The target is a bacteriophage protein, with the sequence: MDTNTFTKGIYTAKAHTRKADGGQFEGYVILTRDEGDTPDNTVYEVGATSSSEEEAFEEAKALAHRILGEIEL

The starting antibody Fv, numbered sequentially along each of VH and VL, was: VH: EVQLVESGGGVVQPGGSLRLSCVASGFTFSRFAMNWVRQAPGKGLEWVAFVSYDGSNKYYAESVRGRFTISRDDSKNTVFLQMDSLRPEDTAIYYCAKDTRVNASSGGRGYLQHWGQGTLVTVSS VL: QSALTQPASVSGSPGQSITISCTGTTSDIGGYDYVSWYQQHPGKAPKAIIFDVSIRLSGISNRFSGSKFGNTASLTISGLQAEDEADYYCAAKGKGDSSLFGGGTKVTVL

Modelled complex:
Amino acid sequence: MDTNTFTKGIYTAKAHTRKADGGQFEGYVILTRDEGDTPDNTVYEVGATSSSEEEAFEEAKALAHRILGEIEL
Amino acid sequence: EVQLVESGGGVVQPGGSLRLSCVASGFTFSRFAMNWVRQAPGKGLEWVAFVSYDGSNKYYAESVRGRFTISRDDSKNTVFLQMDSLRPEDTAIYYCAKDTRVNASSGGRGYLQHWGQGTLVTVSS
Amino acid sequence: QSALTQPASVSGSPGQSITISCTGTTSDIGGYDYVSWYQQHPGKAPKAIIFDVSIRLSGISNRFSGSKFGNTASLTISGLQAEDEADYYCAAKGKGDSSLFGGGTKVTVL
Repeated sequence: MDTNTFTKGIYTAKAHTRKADGGQFEGYVILTRDEGDTPDNTVYEVGATSSSEEEAFEEAKALAHRILGEIEL
Repeated sequence: EVQLVESGGGVVQPGGSLRLSCVASGFTFSRFAMNWVRQAPGKGLEWVAFVSYDGSNKYYAESVRGRFTISRDDSKNTVFLQMDSLRPEDTAIYYCAKDTRVNASSGGRGYLQHWGQGTLVTVSS
Repeated sequence: QSALTQPASVSGSPGQSITISCTGTTSDIGGYDYVSWYQQHPGKAPKAIIFDVSIRLSGISNRFSGSKFGNTASLTISGLQAEDEADYYCAAKGKGDSSLFGGGTKVTVL
């Protein structure tokens, strides 16, 4: 099981990082709602950047949990 | 389901104007930035314009800067492209496309999962 | 503003792997991970397949993969199938908040 992937019903939240401006890293979450052949994707960005990719990733995972926690099944 | 429906294309003479509309449904329109992307006949894709989710930031390709204006009306779930001083090289299918990011303010960092079917603009004498 | 460079065409036989390159500069592909890939069948609107260099969108076959090295991003299609015959475009962040598309690559399945 991937340590970056969290699920609730038809929703899957996957934490990611990317290289951003100024050599910084930004965490973000791709939320997928899978109801058929063409899943819908939404990107939520942490917003804050970090010089540490690992810290940005931990922020993304925390965001994923918050997003899923607010979804009603 | 997300749907984007462009309209307003047509045939105009060089120097003319057109206003394109893109009506959106199936998502909370006010939370997402919108883009226009065009494709000349037999050619590739060219990004044209971006408007942020709240309308506060607008960005344009150099080829259209000063001639095209992007805008949005959230009460109508609609993004617009006002095209002035049209040239033959503006002839293309114009697509609107939804930015996948929530509350995006910056351009070039978006990913375009949802596209309309496009509207044809032909600029010829 | 320079476009991203893609080969005009790439071909392969069913079951083989092909790779499409997308070359830019340090100002776009080299400096940032805002690289995406789009598939377009004739008469259709483009369909997003890859975000952020290598992230395959849900619902996209795992036969599609993306990577980047230096100023060049690559899209690889393994297990080539007839339905993969389409035009493919890379896209990246340009200067400021502009967006760039590559010129497109026609994939032919032999």

All structures and effects described here were computed, and none was measured in an experiment.

## Mutant 1: VH Arg101

VH p.Arg101Glu, in CDR-H3, was predicted to impair binding severely relative to the starting design, which remained the reference. Arg101 had rested against target Val43 and Glu45, whereas the mutant could not be placed reliably on the target. The change probably set an acid beside Glu45 while removing a long side chain useful for packing.

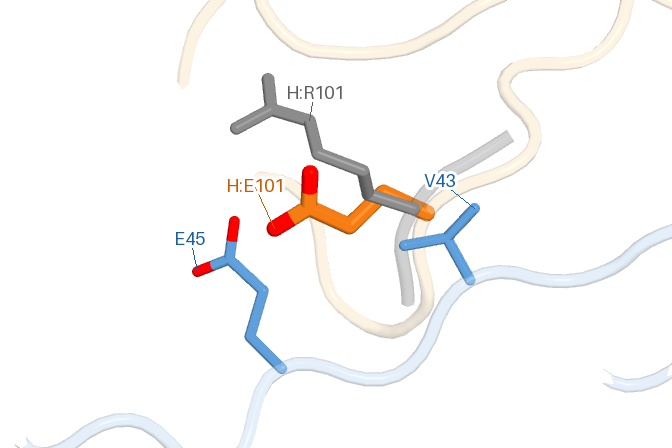
VH p.Arg101Glu beside target Val43 and Glu45, with the old side chain in gray, the new one in orange and target residues in blue. Here and below, any dashes link polar atoms that lie close in one sampled model; some don't hold up in repeat predictions, and the text doesn't count them.

## Mutant 2: VL Asp33

VL p.Asp33Trp, in CDR-L1, was predicted to be tolerated, with no real gain, and was not adopted. The aspartate had hydrogen-bonded to the backbone of target Lys19; tryptophan packed against that residue instead. VL Lys68 also ceased to sit near the like charge of Lys19. These gains may have offset the lost bond.

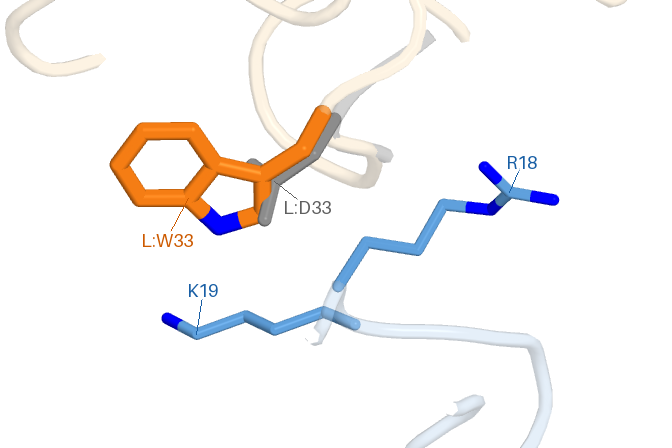
VL p.Asp33Trp with target Arg18 and Lys19.

## Mutant 3: VH Thr100

The CDR-H3 change VH p.Thr100Tyr ranked far lower than the reference and was discarded. Threonine had fitted against target Asn41, Thr42 and Val43, its backbone hydrogen-bonding to that of Val43. With tyrosine, no dependable binding arrangement emerged. Backbone pairing holds two chains very close, so there was probably no room for an aromatic ring.

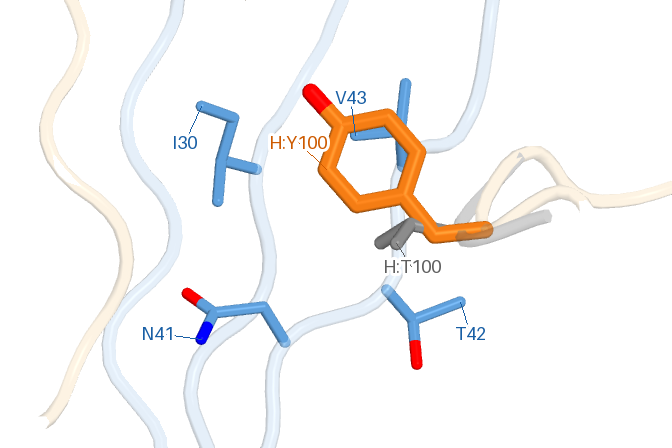
VH p.Thr100Tyr with target Ile30, Asn41, Thr42 and Val43.

## Mutant 4: VL Ile55 and Leu57

Together, the CDR-L2 changes VL p.Ile55Tyr and p.Leu57Ser were computed to be unfavorable, and neither was kept. Tyr55 preserved the isoleucine's packing on target His16 and also reached Ile30. Ser57 hydrogen-bonded to target Asn41, which leucine had only grazed, and VL Ser58 began bonding to Asn41 too. These added contacts did not explain the decline, and neither change could be singled out as its cause.

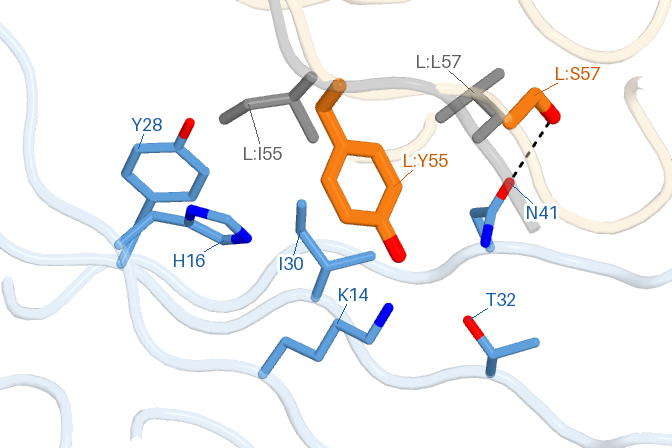
VL p.Ile55Tyr and p.Leu57Ser with target residues including His16, Tyr28, Ile30 and Asn41.

## Mutant 5: VL Tyr32

VL p.Tyr32Phe, in CDR-L1, ranked level with the reference, which stayed in place. Phenylalanine packed on target Ala20 and Asp21 as tyrosine had, but lacked the hydroxyl that hydrogen-bonded to Asp21. That neutral bond evidently contributed little, perhaps because water could serve the aspartate equally well.

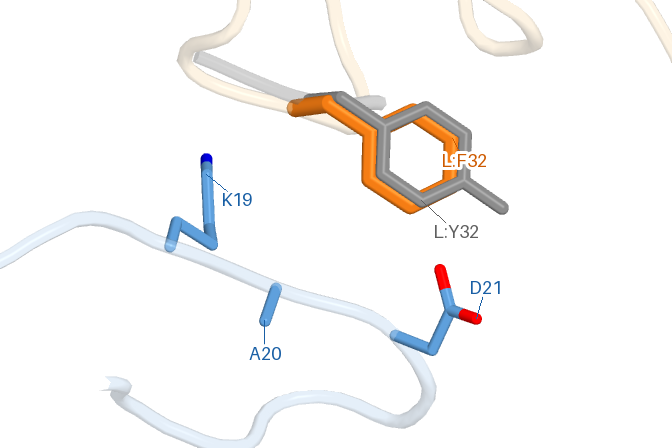
VL p.Tyr32Phe with target Lys19, Ala20 and Asp21.

## Mutant 6: VL Leu57

VL p.Leu57Arg was predicted to weaken binding and was set aside. Leucine had brushed target Asn41, and arginine only skimmed Asp40 and Asn41, forming no salt bridge. Elsewhere, VH Tyr111 and VL Ser58 gained hydrogen bonds to Asn41, and VL Gly30 to target Lys19, but VH Gln113 lost its bond to the backbone of target Pro39. Both mutants lacking Leu57 ranked lower, so this leucine may have helped to organize its surroundings.

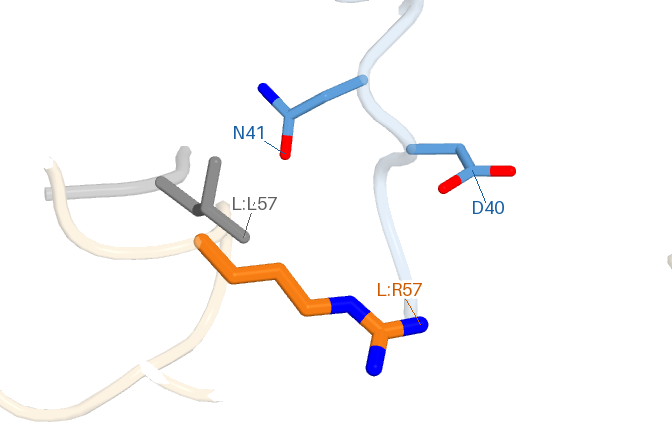
VL p.Leu57Arg near target Asp40 and Asn41.

## Mutant 7: VL Tyr34

In CDR-L1, VL p.Tyr34Lys was predicted to be highly damaging and was not retained. Tyrosine had lain against target Arg18. Lysine brought a like charge close to it and formed salt bridges with target Glu26 and Glu45 as the antibody shifted position.

The shift cost the VH Thr100 backbone bond and VH Arg101 packing at target Val43, along with VH Phe32 packing on target Thr42. New contacts, such as VH Glu1 with target Arg33, apparently could not make up for this.

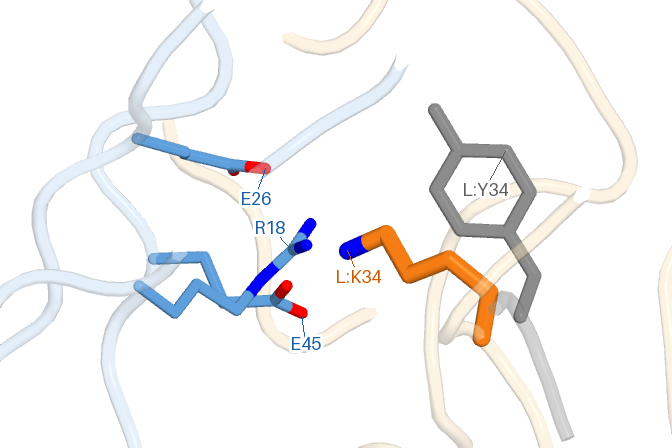
VL p.Tyr34Lys with target Arg18, Glu26 and Glu45, the old binder laid onto the new pose.

## Mutant 8: VH Val102

VH p.Val102Pro, in CDR-H3, was computed to be strongly unfavorable, leaving the reference unchanged. Valine had paired its backbone with target Val43 and packed on Tyr44; the proline mutant had no credible pose. Proline lacks an amide hydrogen and restricts the main chain, either of which could have disrupted pairing with the target strand.

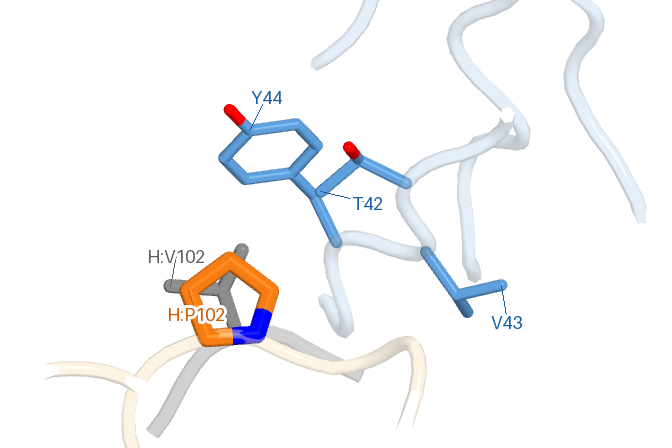
VH p.Val102Pro with target Thr42, Val43 and Tyr44.

## Mutant 9: VH Gln113

The CDR-H3 change VH p.Gln113Ser was predicted to impair binding and was dropped. Glutamine had hydrogen-bonded to the backbone of target Pro39 and Asn41, and had also bonded to and packed against the Asn41 side chain. Serine kept no lasting contact, and neighboring VH His114 lost its bond to target Asp40. Although polar, serine was probably too short to reach these partners.

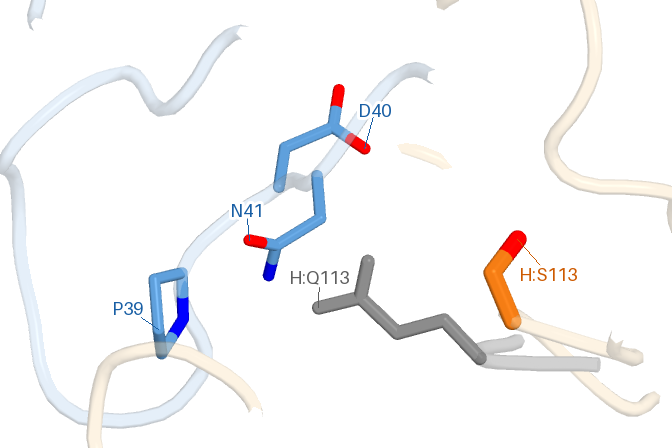
VH p.Gln113Ser with target Pro39, Asp40 and Asn41.

## Mutant 10: VH Tyr111

VH p.Tyr111Leu, also in CDR-H3, was predicted to improve binding and became the new reference. Tyrosine had made only glancing contact with target Arg18, and leucine had no persistent target contact in this mutant. However, the framework residue VL Phe51 now packed on target Tyr28 and Val43. The benefit was plausibly indirect, with the smaller side chain letting Phe51 settle onto this hydrophobic patch.

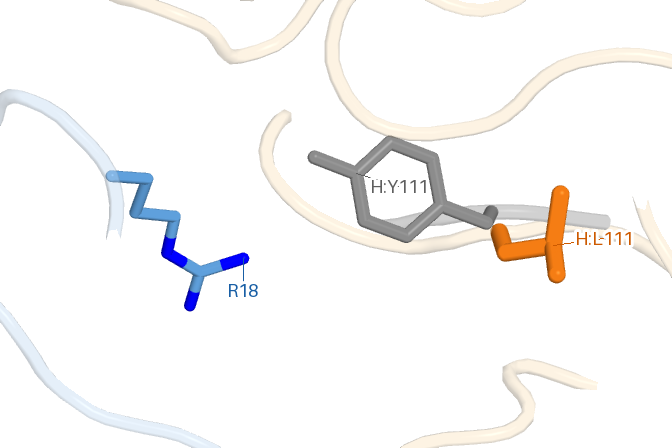
VH p.Tyr111Leu near target Arg18.

## Mutant 11: VH Val102

Against the new reference, VH p.Val102Phe ranked much lower and was not kept. Valine's backbone bond to target Val43 and packing on Tyr44 gave way to an arrangement too uncertain to interpret. Unlike proline, phenylalanine retains its amide hydrogen, which suggested that the position also needed the compact, strand-favoring shape of valine.

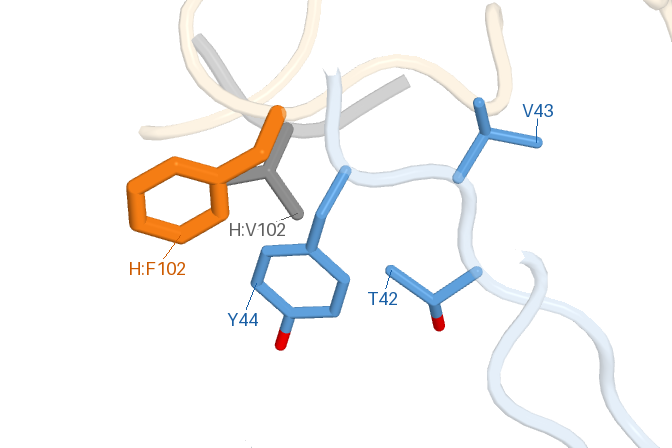
VH p.Val102Phe with target Thr42, Val43 and Tyr44, the mutant laid onto the earlier design's pose.

## Mutant 12: VL Tyr32

VL p.Tyr32Arg was predicted to strengthen binding and joined VH p.Tyr111Leu in the reference. A salt bridge to target Asp21 replaced the tyrosine's hydrogen bond to it and its packing on Ala20 and Asp21. VH Arg109 also gained salt bridges to target Glu26 and Glu45, though it came near the like charge of Arg18. Since phenylalanine had made no difference, the gain probably came from the added charge, directly or through the rearrangement of Arg109.

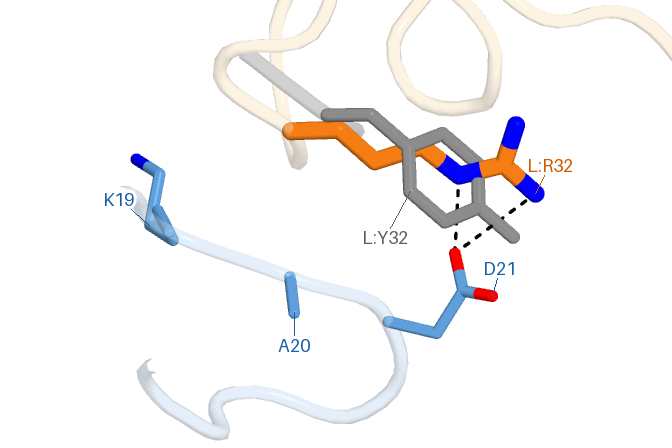
VL p.Tyr32Arg with target Lys19, Ala20 and Asp21.

## Mutant 13: VL Tyr34 and Asp52

Combining VL p.Tyr34Arg with the CDR-L2 change VL p.Asp52Thr was predicted to weaken binding greatly, so the reference stood. Tyr34 had packed on target Arg18 and Ala20, while Asp52 had formed a salt bridge with Arg18 and a hydrogen bond with target Tyr28. Arg34 paired with target Glu26 but lay close to Arg18, and Thr52 merely packed on Tyr28.

The antibody shifted, losing the same VH contacts with target Thr42 and Val43 as in mutant 7. The changes were not separated, but both made the surroundings of Arg18 more positive, a likely source of the penalty.

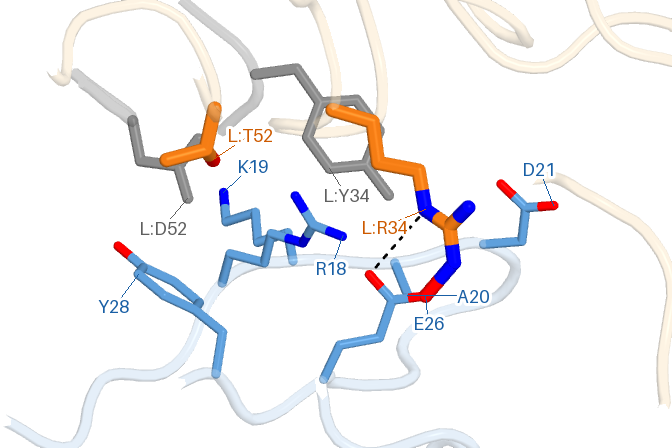
VL p.Tyr34Arg and p.Asp52Thr with target residues including Arg18, Ala20, Glu26 and Tyr28.

## Mutant 14: VH Thr100 and Ser106

The CDR-H3 pair VH p.Thr100Ser and p.Ser106Gly was predicted to be advantageous, and both were carried into the reference. Ser100 preserved the backbone bond to target Val43, consistent with a need for a small residue there. Position 106 had no stable target contact before or after, and VH Arg109 lost its salt bridge to target Glu26. The contacts did not account for the gain. The loop may have fitted more easily, but neither change could be credited alone.

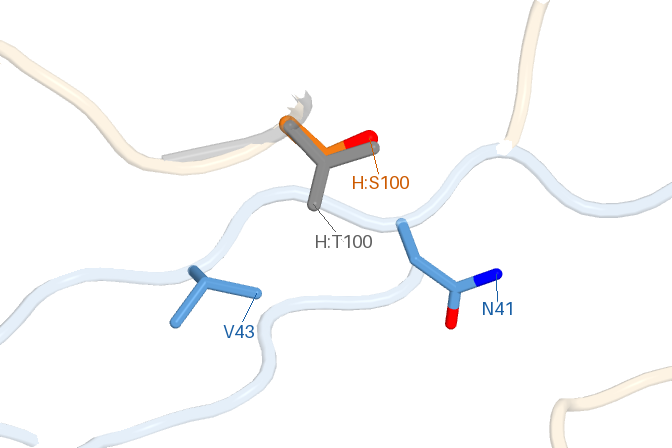
VH p.Thr100Ser with target Asn41 and Val43.

## Mutant 15: VL Gly31

The CDR-L1 change VL p.Gly31Lys was predicted to be tolerated without benefit and was not taken forward. Like glycine, lysine only brushed target Lys19 and Ala20. VL Arg32 gained packing on target Asp21, and VL Asp52 on Arg18, with no appreciable effect on the ranking. The lysine probably remained largely in solvent.

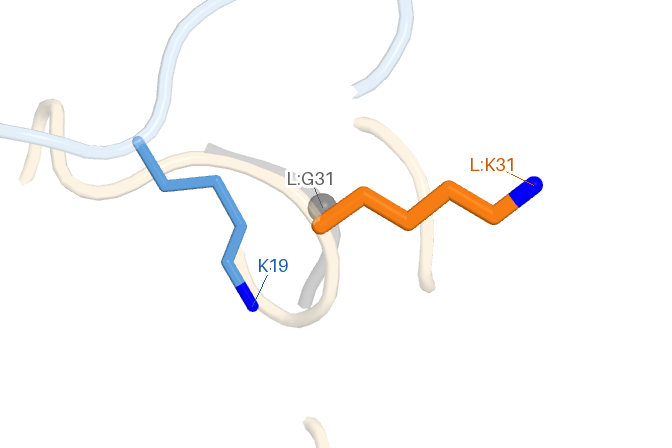
VL p.Gly31Lys near target Lys19.

## Mutant 16: VL Asp33

VL p.Asp33Asn was predicted to be very damaging and was left out. In the reference, Asp33 packed on target Arg18 and Lys19 and hydrogen-bonded to the Lys19 backbone through both its main chain and its side chain. The asparagine mutant found no reliable pose.

Losing a negative charge beside these basic residues could not be the whole explanation, because tryptophan had been tolerated in the starting design. Its packing may have compensated where asparagine could not, or the intervening changes may have made Asp33 more important.

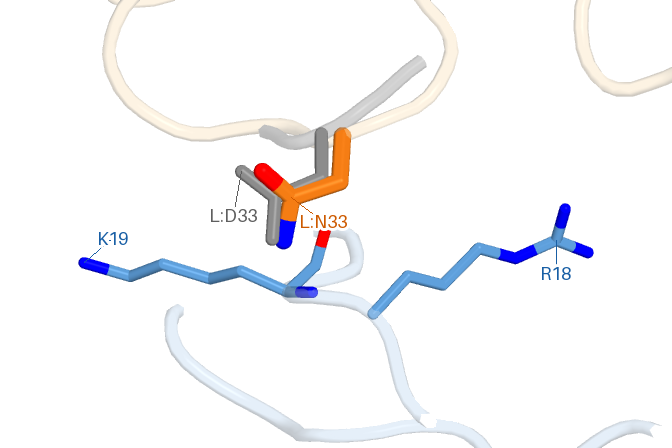
VL p.Asp33Asn with target Arg18 and Lys19, the mutant laid onto the earlier design's pose.

## Mutant 17: VH Arg31

VH p.Arg31Gly, in CDR-H1, ranked far below the reference and was rejected. Arginine had made only marginal contact with target Tyr44, yet the glycine mutant could not be positioned with confidence. So light a contact did not explain the effect. Greater loop flexibility or the loss of positive charge facing an acidic target might have contributed.

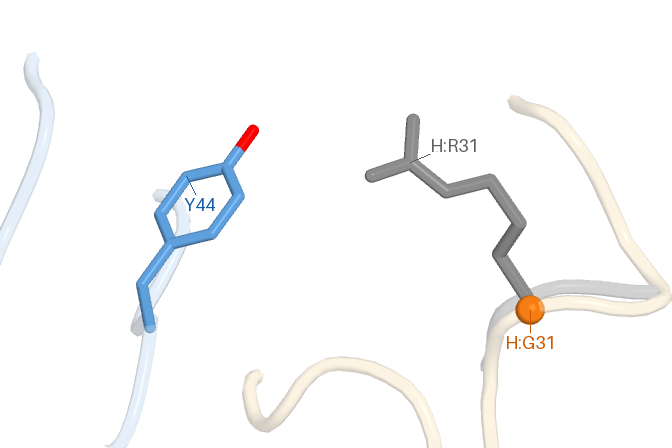
VH p.Arg31Gly near target Tyr44, the mutant laid onto the earlier design's pose.

## Mutant 18: VH Val102 and VL Phe51

VH p.Val102Tyr with the framework change VL p.Phe51Met was computed to be markedly unfavorable, and neither was adopted. Where valine had paired with target Val43 and packed on Tyr44, tyrosine bonded to the backbone of Glu45 and packed on Leu63 and Arg66. Met51 kept the phenylalanine's contact with target Tyr28 and added Val43.

VH Arg109 lost its salt bridge to Glu45, and VH Gln113 lost its bond to target Pro39 and its packing on Asn41. The ring may have pushed CDR-H3 out of register, in keeping with the phenylalanine result at position 102, although the methionine's share was unknown.

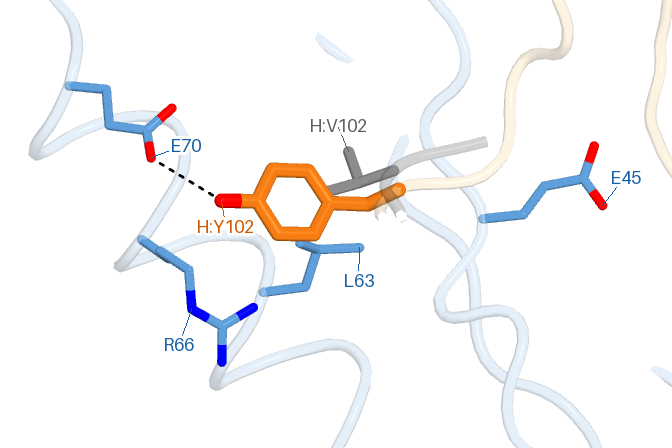
VH p.Val102Tyr with target Glu45, Leu63, Arg66 and Glu70, the old binder laid onto the new pose.

## The resulting design

Mutant 14 was the best overall, carrying VH p.Thr100Ser, p.Ser106Gly and p.Tyr111Leu together with VL p.Tyr32Arg. It was predicted to bind far better than the starting design, and its interface was modelled with confidence.

Its sequence was: VH: EVQLVESGGGVVQPGGSLRLSCVASGFTFSRFAMNWVRQAPGKGLEWVAFVSYDGSNKYYAESVRGRFTISRDDSKNTVFLQMDSLRPEDTAIYYCAKDSRVNASGGGRGLLQHWGQGTLVTVSS VL: QSALTQPASVSGSPGQSITISCTGTTSDIGGRDYVSWYQQHPGKAPKAIIFDVSIRLSGISNRFSGSKFGNTASLTISGLQAEDEADYYCAAKGKGDSSLFGGGTKVTVL

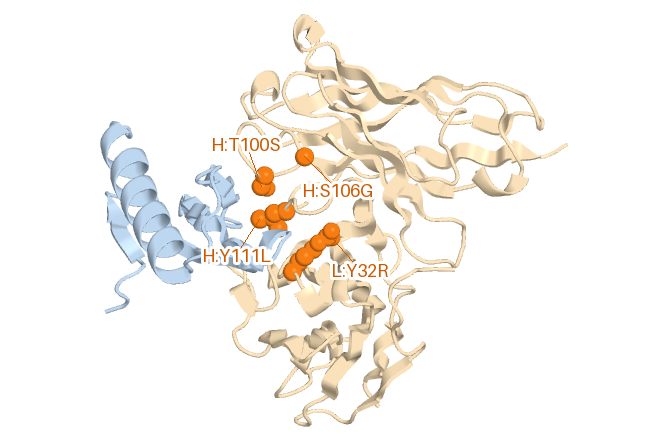
The whole final complex, with the target in pale blue, the binder in pale orange and side chains that differ from the start as orange spheres.

## What the predictions favored

Above all, the predictions favored CDR-H3 backbone pairing with target Val43, supported by a small residue at VH 100, valine at VH 102 against target Tyr44, and VH Phe32 against target Thr42. Alongside, VH Arg101 and Arg109 complemented target Glu45. Target Pro39 to Asn41 suited polar side chains with enough reach, supplied by VH Gln113 and His114.

The target face bearing His16, Tyr28, Ile30 and Val43 took hydrophobic partners: VL Ile55, VL Phe51 and VH Leu111, which touched Val43 in the best design. Charge preferences were local. Target Asp21 favored a positive partner at VL 32 and also paired with VL Lys93, whereas nearby Arg18 and Lys19 were served by the ring of VL Tyr34 and the acids VL Asp33 and Asp52.

The predictions argued against aromatic rings at VH 100 or 102, proline at VH 102, an acid at VH 101, a short side chain at VH 113, a positive charge at VL 34 and asparagine at VL 33. They also favored keeping VH Arg31 and VL Leu57 despite their slight contacts. Added hydrogen bonds and salt bridges did not pay off when the existing CDR-H3 contacts were disturbed.